Antibody Fv substitutions against a YCII-related domain-containing protein

Target sequence: MAEMQQWLYRIQPVRPEMLTDGPTPEEASITEQHFEYLQELMGKGIVIMAGRTQNTGYSSFGIIVFKAENEDAARAIMHNDPAIRQRQFRAELFPYRIALLEPGNV

Starting Fv, numbered sequentially along each chain: VH: QVQLVQSGAEVRKPGASVTVSCKTSGYTLTFKWMVWVRQAPGQGLEWMGVIHPILDDRYFAQKFKGRVTLTRDTSTSTVFMELSSLRSDDTAIYYCARQLINKLGKKTYFTVDFWGQGTLVTVSS VL: DIVMTQSPLSLPVTPGEAASISCRSSQSFVPNNRKITVDWYLQKPGQSPQLLIYLDSNRFTGVPHRFSGSGSGTEFTLKISRVEAEDVGVYYCMQAPSRITFGQGTKVEIK

Predicted structure:
């Protein structure tokens, strides 16, 4: 039985003005697909958390912390994200370790 | 049947704040943007801002930045608009309206299809 | 922001006449080289606005065929082929591909 590994991908918008000026209709649609994808994966026990910084400047980013069997599986999960596949977000994948987690603090 | 029901008329003095609520029914408040538009007496429609209730994204017209706050309570299917530091020229009817993301062929576009009944806010000394 | 300019601002009509309302945008494109498109609204006396035409020329559900929209670039037109008494009110054009902006409104009334 293979143990599941922990991974993170960080996302940032390809068009920064999406955050300051608001999304185009296309960007809004892709963002909804992205959210639904993450909800589906969370329901399957794959996504552990997803969130984003609340600033709108260049340093803003989102993160998705998730489980995968190996790097190839993790990369497939990242590239299947509709916002990444449709080039709305750029992304980078990292092996990750959850050092502390307290569900009751949210 | 989609309905947007707004809170009742308000009277305020300059410098105060006001909150208008918009309760939705006939659809799920998730993935539907809520637009706020106002109309001063005898004047046209003026966009104030928009909120995405689930993502909690908010965007505002520059004129209202710093004075308008949009919040939501998804458990009651309600969106709130607060306007602060009121002036007499803020006297207007305030509308909430639903904004959809629609497609026609390969075109994606925003549509504002259903509006609340409006809430009169009167600001007078 | 994109300025939408309507003409005329006041349009008295006799029932059964045709009516035509113009809307001009201050630019023809929005971010990502997307063209401006226009929606049209009617606000009847004492009522909230209601959607008539979306994406320049498509009638919204339940809108009578006497309403038609056209245009491209910076010029857009709403036509009413035979004005009826219930068509009185203020007509607004709106662009939404970027941040929403409305025209000033055209008041249609029976003379």
């Amino acid at each position: 039985m293979a143990e599941m590994q922990q991974w993170l991908y960080r996302i940032q918008p390809v068009r920064p003005e999406m955050l300051t000026d608001g999304p185009t209709p296309e960007e809004a649609s892709i963002t909804e697909q992205h959210f639904e994808y993450l909800q589906e994966l969370m329901g399957k026990g794959i996504v552990i958390m997803a969130g984003r910084t609340q600033n709108t400047g260049y340093s803003s980013f989102g993160i998705i912390v998730f489980k995968a069997e190996n790097e190839d599986a993790a990369r497939a999960i990242m590239h299947n994200d509709p916002a990444i596949r449709q080039r709305q977000f750029r992304a980078e994948l990292f092996p990750y370790r959850i050092a502390l987690l307290e569900p009751g603090n949210v | 049947q989609v309905q947007l029901v707004q809170s009742g008329a308000e009277v305020r003095k300059p410098g105060a704040s006001v909150t208008v609520s918009c309760k939705t029914s006939g659809y799920t408040l998730t993935f539907k943007w809520m637009v706020w538009v106002r109309q001063a007496p005898g004047q046209g429609l003026e966009w104030m801002g928009v909120i995405h209730p689930i993502l909690d994204d908010r965007y505002f017209a520059q004129k209202f930045k710093g004075r308008v706050t949009l919040t939501r309570d998804t458990s009651t299917s309600t969106v709130f608009m607060e306007l602060s530091s009121l002036r007499s020229d803020d006297t207007a009817i305030y509308y909430c309206a639903r904004q959809l993301i629609n497609k026609l062929g390969k075109k994606t576009y925003f549509t504002v299809d259903f509006w609340g009944q409006g809430t009169l806010v009167t600001v007078s000394s | 922001d994109i300025v939408m300019t309507q003409s005329p601002l006041s349009l008295p009509v006799t029932p059964g006449e045709a009516a035509s309302i113009s809307c001009r945008s201050s630019q023809s494109f929005v971010p990502n080289n997307r063209k401006i498109t226009v929606d049209w609204y009617l606000q009847k006396p004492g009522q909230s606005p209601q959607l008539l035409i979306y994406l320049d020329s498509n009638r919204f559900t339940g809108v009578p065929h006497r309403f038609s929209g056209s245009g491209s670039g910076t010029e857009f037109t709403l036509k009413i082929s035979r004005v009826e008494a219930e068509d009185v009110g203020v007509y607004y054009c709106m662009q939404a591909p970027s941040r929403i902006t409305f025209g000033q409104g055209t008041k249609v009334e029976i003379k």

All structures and binding outcomes here are computed predictions, not measurements.

What does heavy-chain W33->Q/L55->A with light-chain N32->Y do in round 1? W33 rests on target P23, L55 meets target F35 and hydrogen-bonds to target R52 through backbone, and N32 grazes the target.

Result: Predicted binding is reduced. Y32 reaches target R15 and E17, and A55 keeps both contacts, but Q33 only skims P23 and light-chain R99 leaves target D21. Losing the ring against proline may contribute.

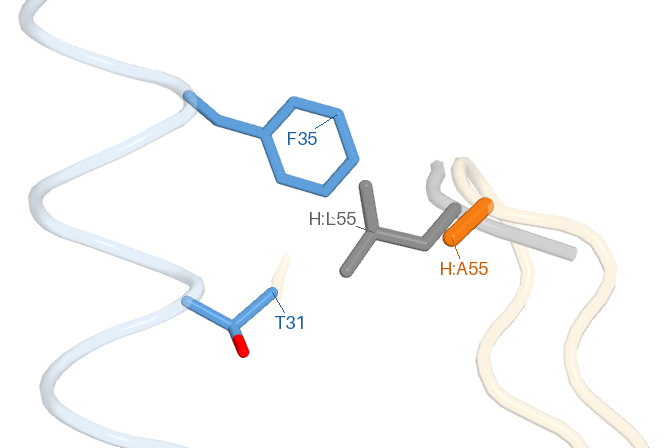
Heavy-chain L55->A near target T31 and F35, with the old side chain gray, the new orange and target residues blue. The close-ups each come from a single predicted structure, whose polar contacts are dashed; only those that persist from model to model count as bonds in the text.

How does heavy-chain I101->V/F110->W fare? In CDR-H3, I101 touches target A28, S29 and E32, while F110 covers target T24, P25 and A28.

Result: Predicted affinity holds level. W110 adds target P23, while V101 loses E32 and heavy-chain L55 loses its contacts. Gains and losses may cancel.

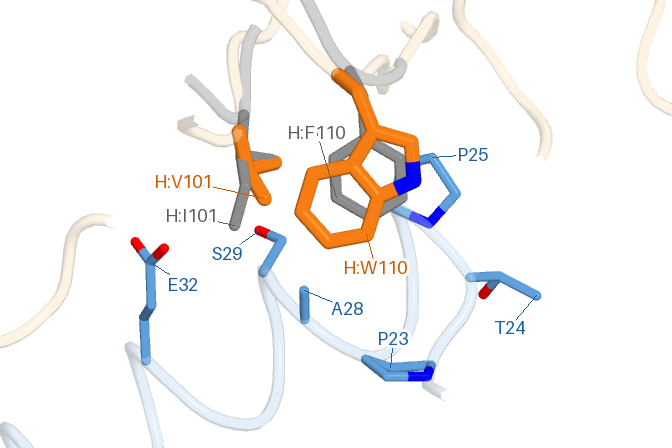
Heavy-chain I101->V/F110->W beside target P23–P25, A28, S29 and E32.

What about heavy-chain H52->N with light-chain P97->A? H52 hydrogen-bonds to target E32, and P97 brushes target T24 and P25.

Result: This variant is expected to be a stronger binder and becomes the running best. N52 has no stable contact and A97 makes only faint ones, so contacts do not explain the gain.

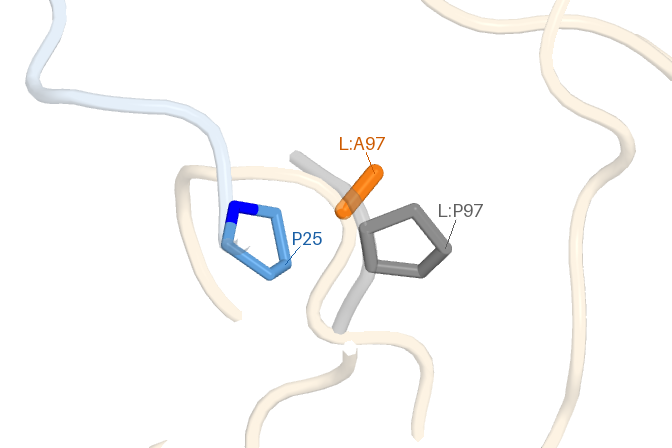
Light-chain P97->A near target P25.

What follows from heavy-chain Y59->S/F110->Y? Y59, in CDR-H2, lies against target loop residues G22 and P23, and F110 covers the neighboring T24, P25 and A28.

Result: Predicted affinity falls sharply. Y110 keeps its contacts and adds hydrogen bonds to the target backbone, but S59 merely grazes the loop. Losing the broad ring at 59 is the likelier cause.

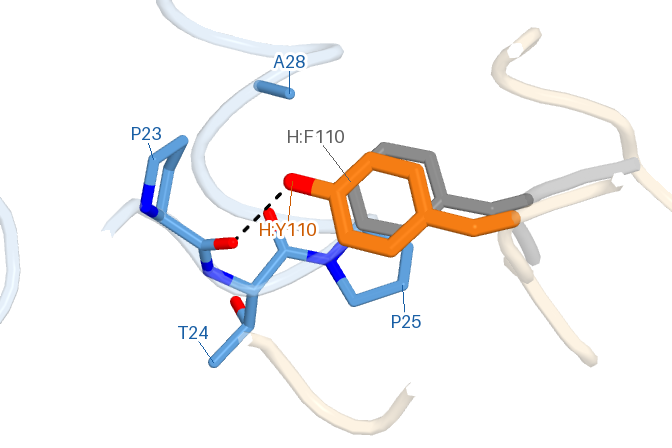
Heavy-chain F110->Y with target P23–P25 and A28.

How does round 5 go, with heavy-chain Y109->L and light-chain R99->G? Y109 skims target P25, and R99, in CDR-L3, skims target T20 and D21.

Result: The design is predicted to bind worse. L109 still skims P25, but G99 has no lasting contact. Removing a positive charge near acidic D21 may outweigh a new hydrogen bond from heavy-chain K103 to target S29.

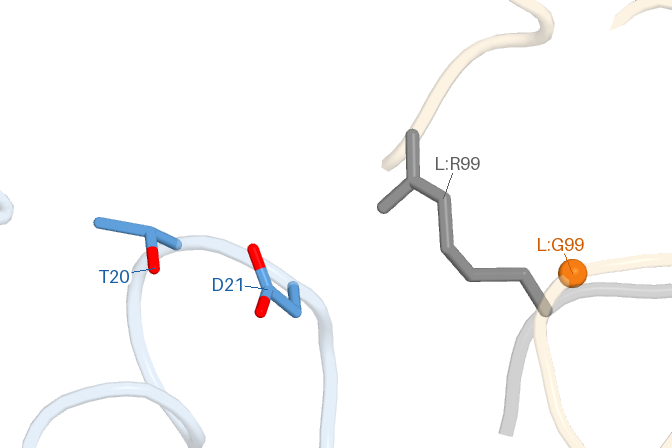
Light-chain R99->G near target T20 and D21.

What happens with heavy-chain Y59->N/F110->M? These two rings cover target G22 through P25, plus A28.

Result: It is far less likely to bind, by the model. N59 only brushes the loop, and M110 retains just P25. Both probably supply too little flat surface for this proline-rich stretch.

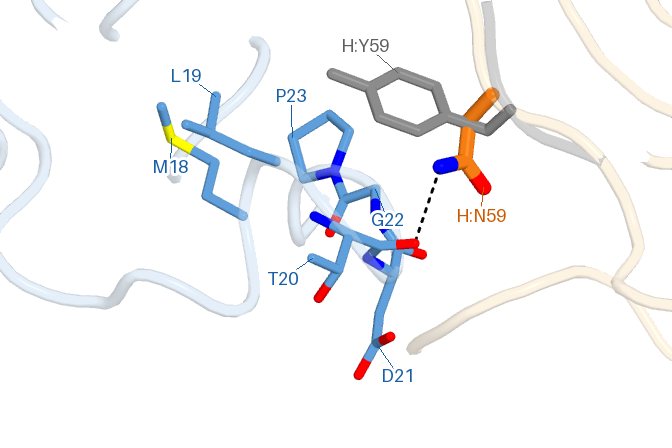
Heavy-chain Y59->N beside target M18–P23.

And heavy-chain I54->M/Y59->V with light-chain P31->N? I54 contacts target F35, Y59 target G22 and P23, and P31 target T24.

Result: A weaker binder is expected. M54 preserves its contact, but V59 loses P23 and N31 disengages. Thinner coverage of the target loop is a plausible reason.

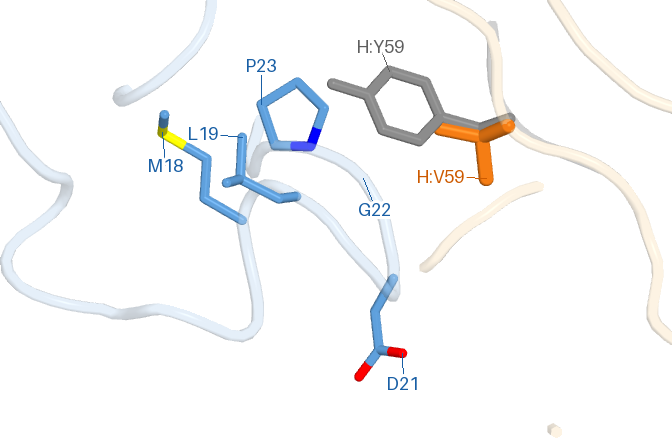
Heavy-chain Y59->V beside target M18, L19 and D21–P23.

What comes of heavy-chain W33->F/Y59->V/Y109->K? W33 and Y59 share target P23, and Y109 lightly touches target P25.

Result: Predicted binding is greatly reduced. The model cannot place the antibody reliably, so new contacts are unknown. Shrinking both side chains around P23 may be responsible.

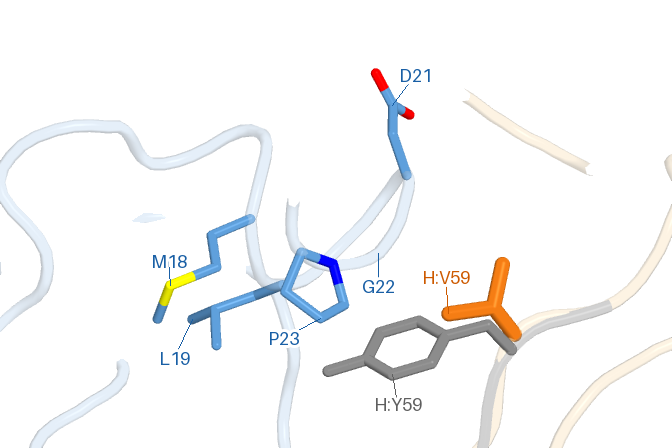
Heavy-chain Y59->V overlaid on the earlier design's pose, with target M18, L19 and D21–P23.

What does round 9 show for heavy-chain F110->W with light-chain A96->I/R99->K? F110 covers target T24, P25 and A28, while A96 grazes target P25 and R99 target T20 and D21.

Result: Predicted binding is essentially unchanged. W110 covers the same residues, K99 stays near D21, I96 loses touch, and heavy-chain Y59 gains loop contacts. Keeping a ring and a positive charge may explain the tolerance.

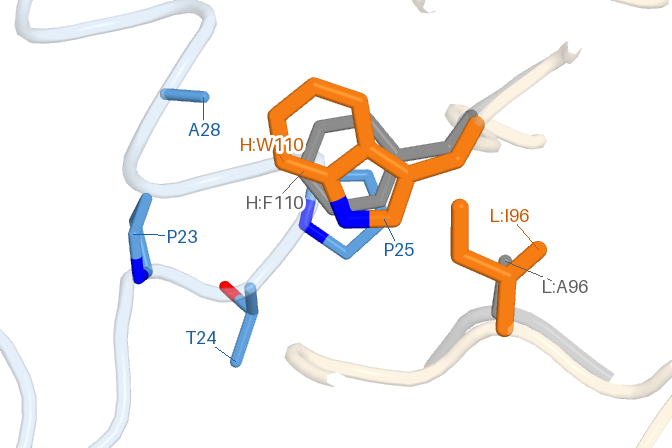
Heavy-chain F110->W and light-chain A96->I near target P23–P25 and A28.

What is the effect of heavy-chain L55->N/Y59->M/K103->T? L55 engages target F35 and R52, Y59 lies on target G22 and P23, and K103 brushes target S29.

Result: Predicted affinity drops steeply. N55 loses the R52 hydrogen bond, M59 loses P23, and T103 makes no stable contact. A flexible methionine may substitute poorly for the ring, though the other losses could matter too.

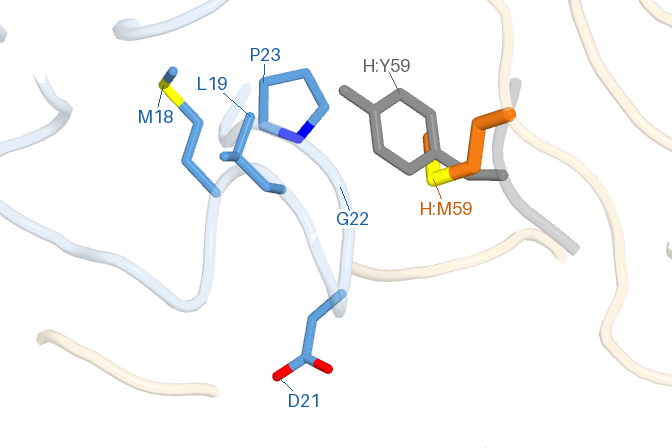
Heavy-chain Y59->M beside target M18, L19 and D21–P23.

How about heavy-chain P53->T/K107->I/Y109->F? P53 and K107 have no lasting target contact, and Y109 skims target P25.

Result: Predicted affinity rises, making this the running best. T53 and I107 remain out of contact, and F109 still skims P25. An indirect effect on CDR shape is possible, but no single substitution can be credited.

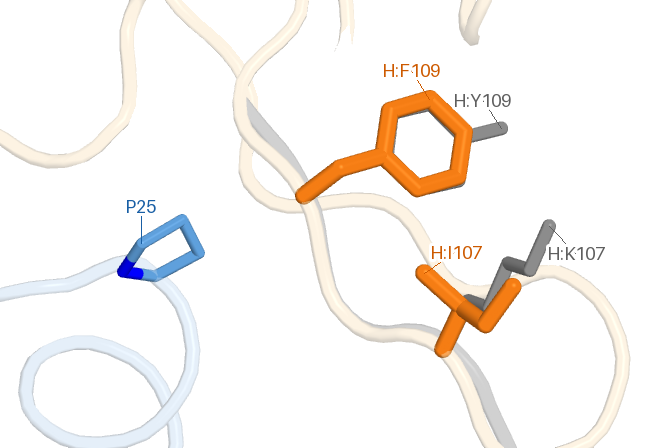
Heavy-chain K107->I/Y109->F near target P25.

Where does heavy-chain Y59->F/F110->D with light-chain A96->M lead? Y59 meets target G22 and P23, F110 target T24, P25 and A28, and A96 grazes P25.

Result: The variant is predicted to bind much worse. F59 covers target T20 through P23, but D110 keeps only P25, and light-chain M96 and P31 lose contact. The chief suspect is aspartate, which replaces a ring with negative charge near target E26 and E27.

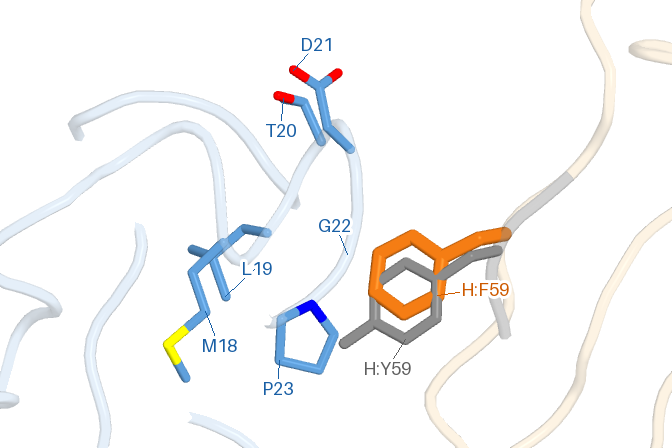
Heavy-chain Y59->F beside target M18–P23.

What does heavy-chain I54->V with light-chain N32->G bring in round 13? I54 sits against target F35, and N32 brushes target E27.

Result: The model finds it about as likely to bind. V54 still meets F35, suggesting a smaller hydrophobic group suffices. G32 loses touch, and light-chain P31 leaves target T24.

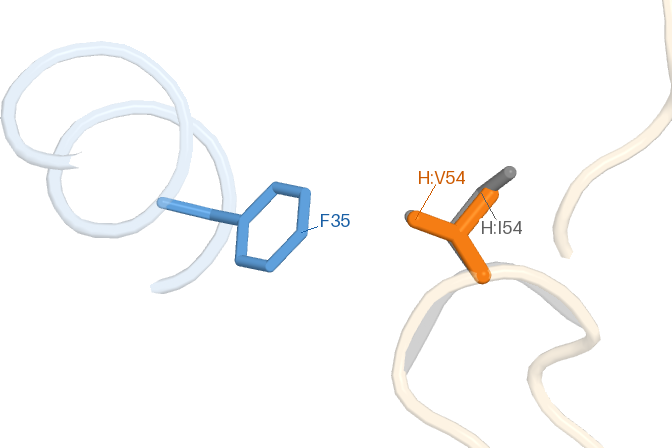
Heavy-chain I54->V beside target F35.

What of heavy-chain L29->S with light-chain F29->Y/V38->A? All three are CDR1 residues without stable target contact.

Result: Predicted affinity stays about the same. The replacements also remain off the interface, which probably explains it, although light-chain P31 again leaves target T24.

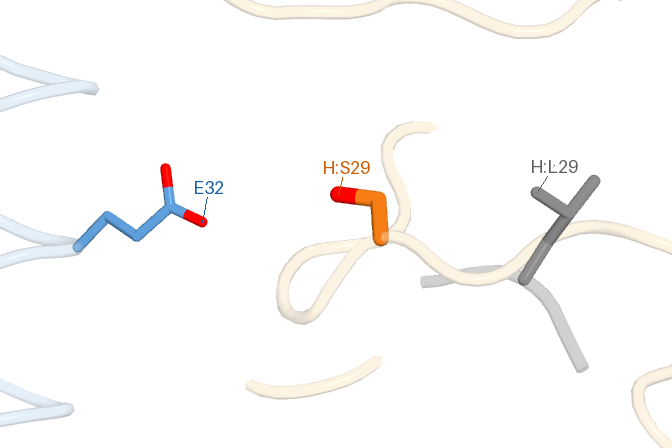
Heavy-chain L29->S near target E32, with the old binder overlaid on the new pose.

How does heavy-chain Y59->D with light-chain S98->G turn out? Y59 rests on target G22 and P23, and S98 skims target D21 through T24.

Result: A much weaker binder is expected, despite new hydrogen bonds elsewhere. D59 only grazes the loop, and G98 disengages. Aspartate lacks the ring's surface and may repel target D21.

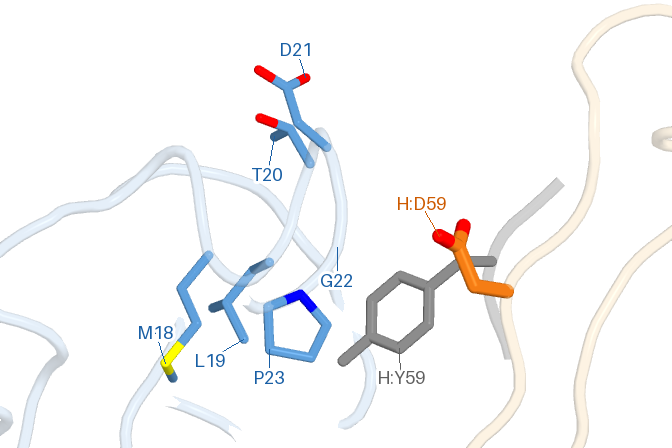
Heavy-chain Y59->D beside target M18–P23.

What happens with heavy-chain L29->S/R58->K and light-chain V38->A? None of these residues steadily touches the target.

Result: Predicted binding hardly moves. The new side chains make no stable contacts either, and light-chain P31's loss of target T24 again seems tolerable.

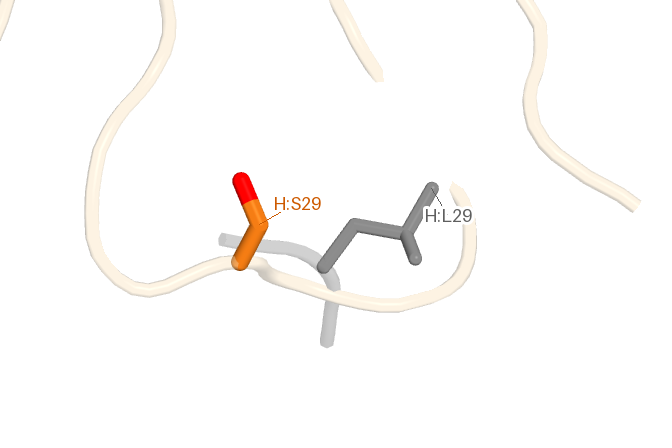
Heavy-chain L29->S with the old binder overlaid on the new pose and no target residue close enough to draw.

And heavy-chain F109->S with light-chain R99->H? F109 brushes target P25, and R99 lies against target D21.

Result: Predicted affinity falls a long way. S109 still brushes P25, but H99 loses D21, and light-chain P31 leaves target R15 and T24. Mostly neutral histidine may suit D21 poorly, or the ring at 109 may support CDR-H3.

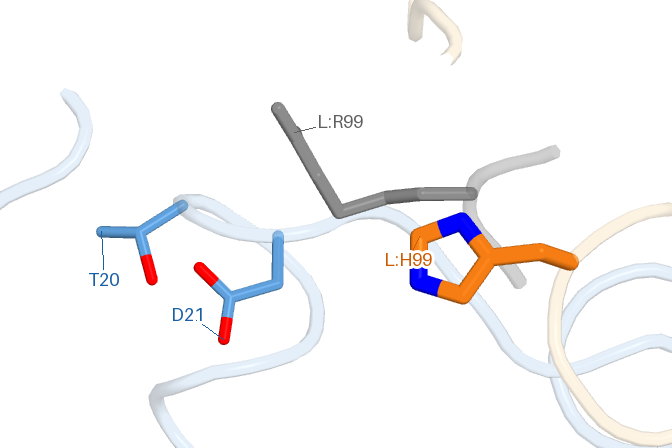
Light-chain R99->H near target T20 and D21.

The overall best comes from round 11, carrying heavy-chain H52->N/P53->T/K107->I/Y109->F and light-chain P97->A. It is predicted to bind better than the start, with a confidently modelled interface.

Its sequence: VH: QVQLVQSGAEVRKPGASVTVSCKTSGYTLTFKWMVWVRQAPGQGLEWMGVINTILDDRYFAQKFKGRVTLTRDTSTSTVFMELSSLRSDDTAIYYCARQLINKLGKITFFTVDFWGQGTLVTVSS VL: DIVMTQSPLSLPVTPGEAASISCRSSQSFVPNNRKITVDWYLQKPGQSPQLLIYLDSNRFTGVPHRFSGSGSGTEFTLKISRVEAEDVGVYYCMQAASRITFGQGTKVEIK

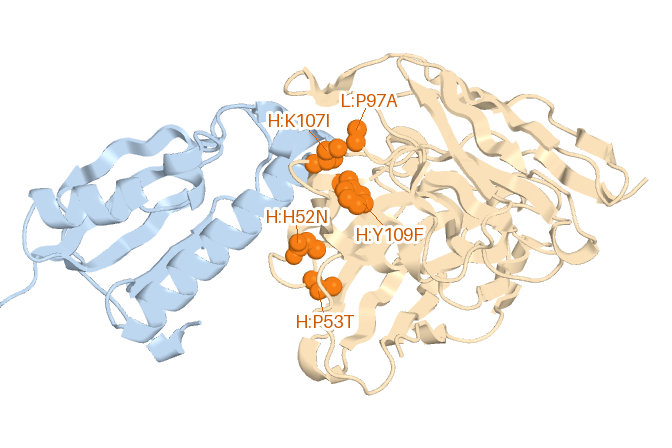
The whole final complex, with the target pale blue, the binder pale orange and side chains that differ from the start as orange spheres.

What does this target want? The predictions favor aromatic cover over target G22 through P25 and A28, supplied by heavy-chain W33, Y59 and F110, with tryptophan tolerated at 110. Hydrophobic heavy-chain I54 and L55 meet target F35, where valine also serves at 54, and heavy-chain I101 and T108 line the helix beginning at target P25. Around them, salt bridges join heavy-chain K32 to target E32, heavy-chain D57 to target R52, and light-chain R34 to target E26. Arginine or lysine appears to suit light-chain 99, beside target D21.

The predictions argue against small, acidic or other nonaromatic side chains at heavy-chain 59 and 110, shrinking heavy-chain W33, and removing the charge at light-chain 99 or the ring at heavy-chain 109. Since substitutions always came in groups, each of these preferences is an inference.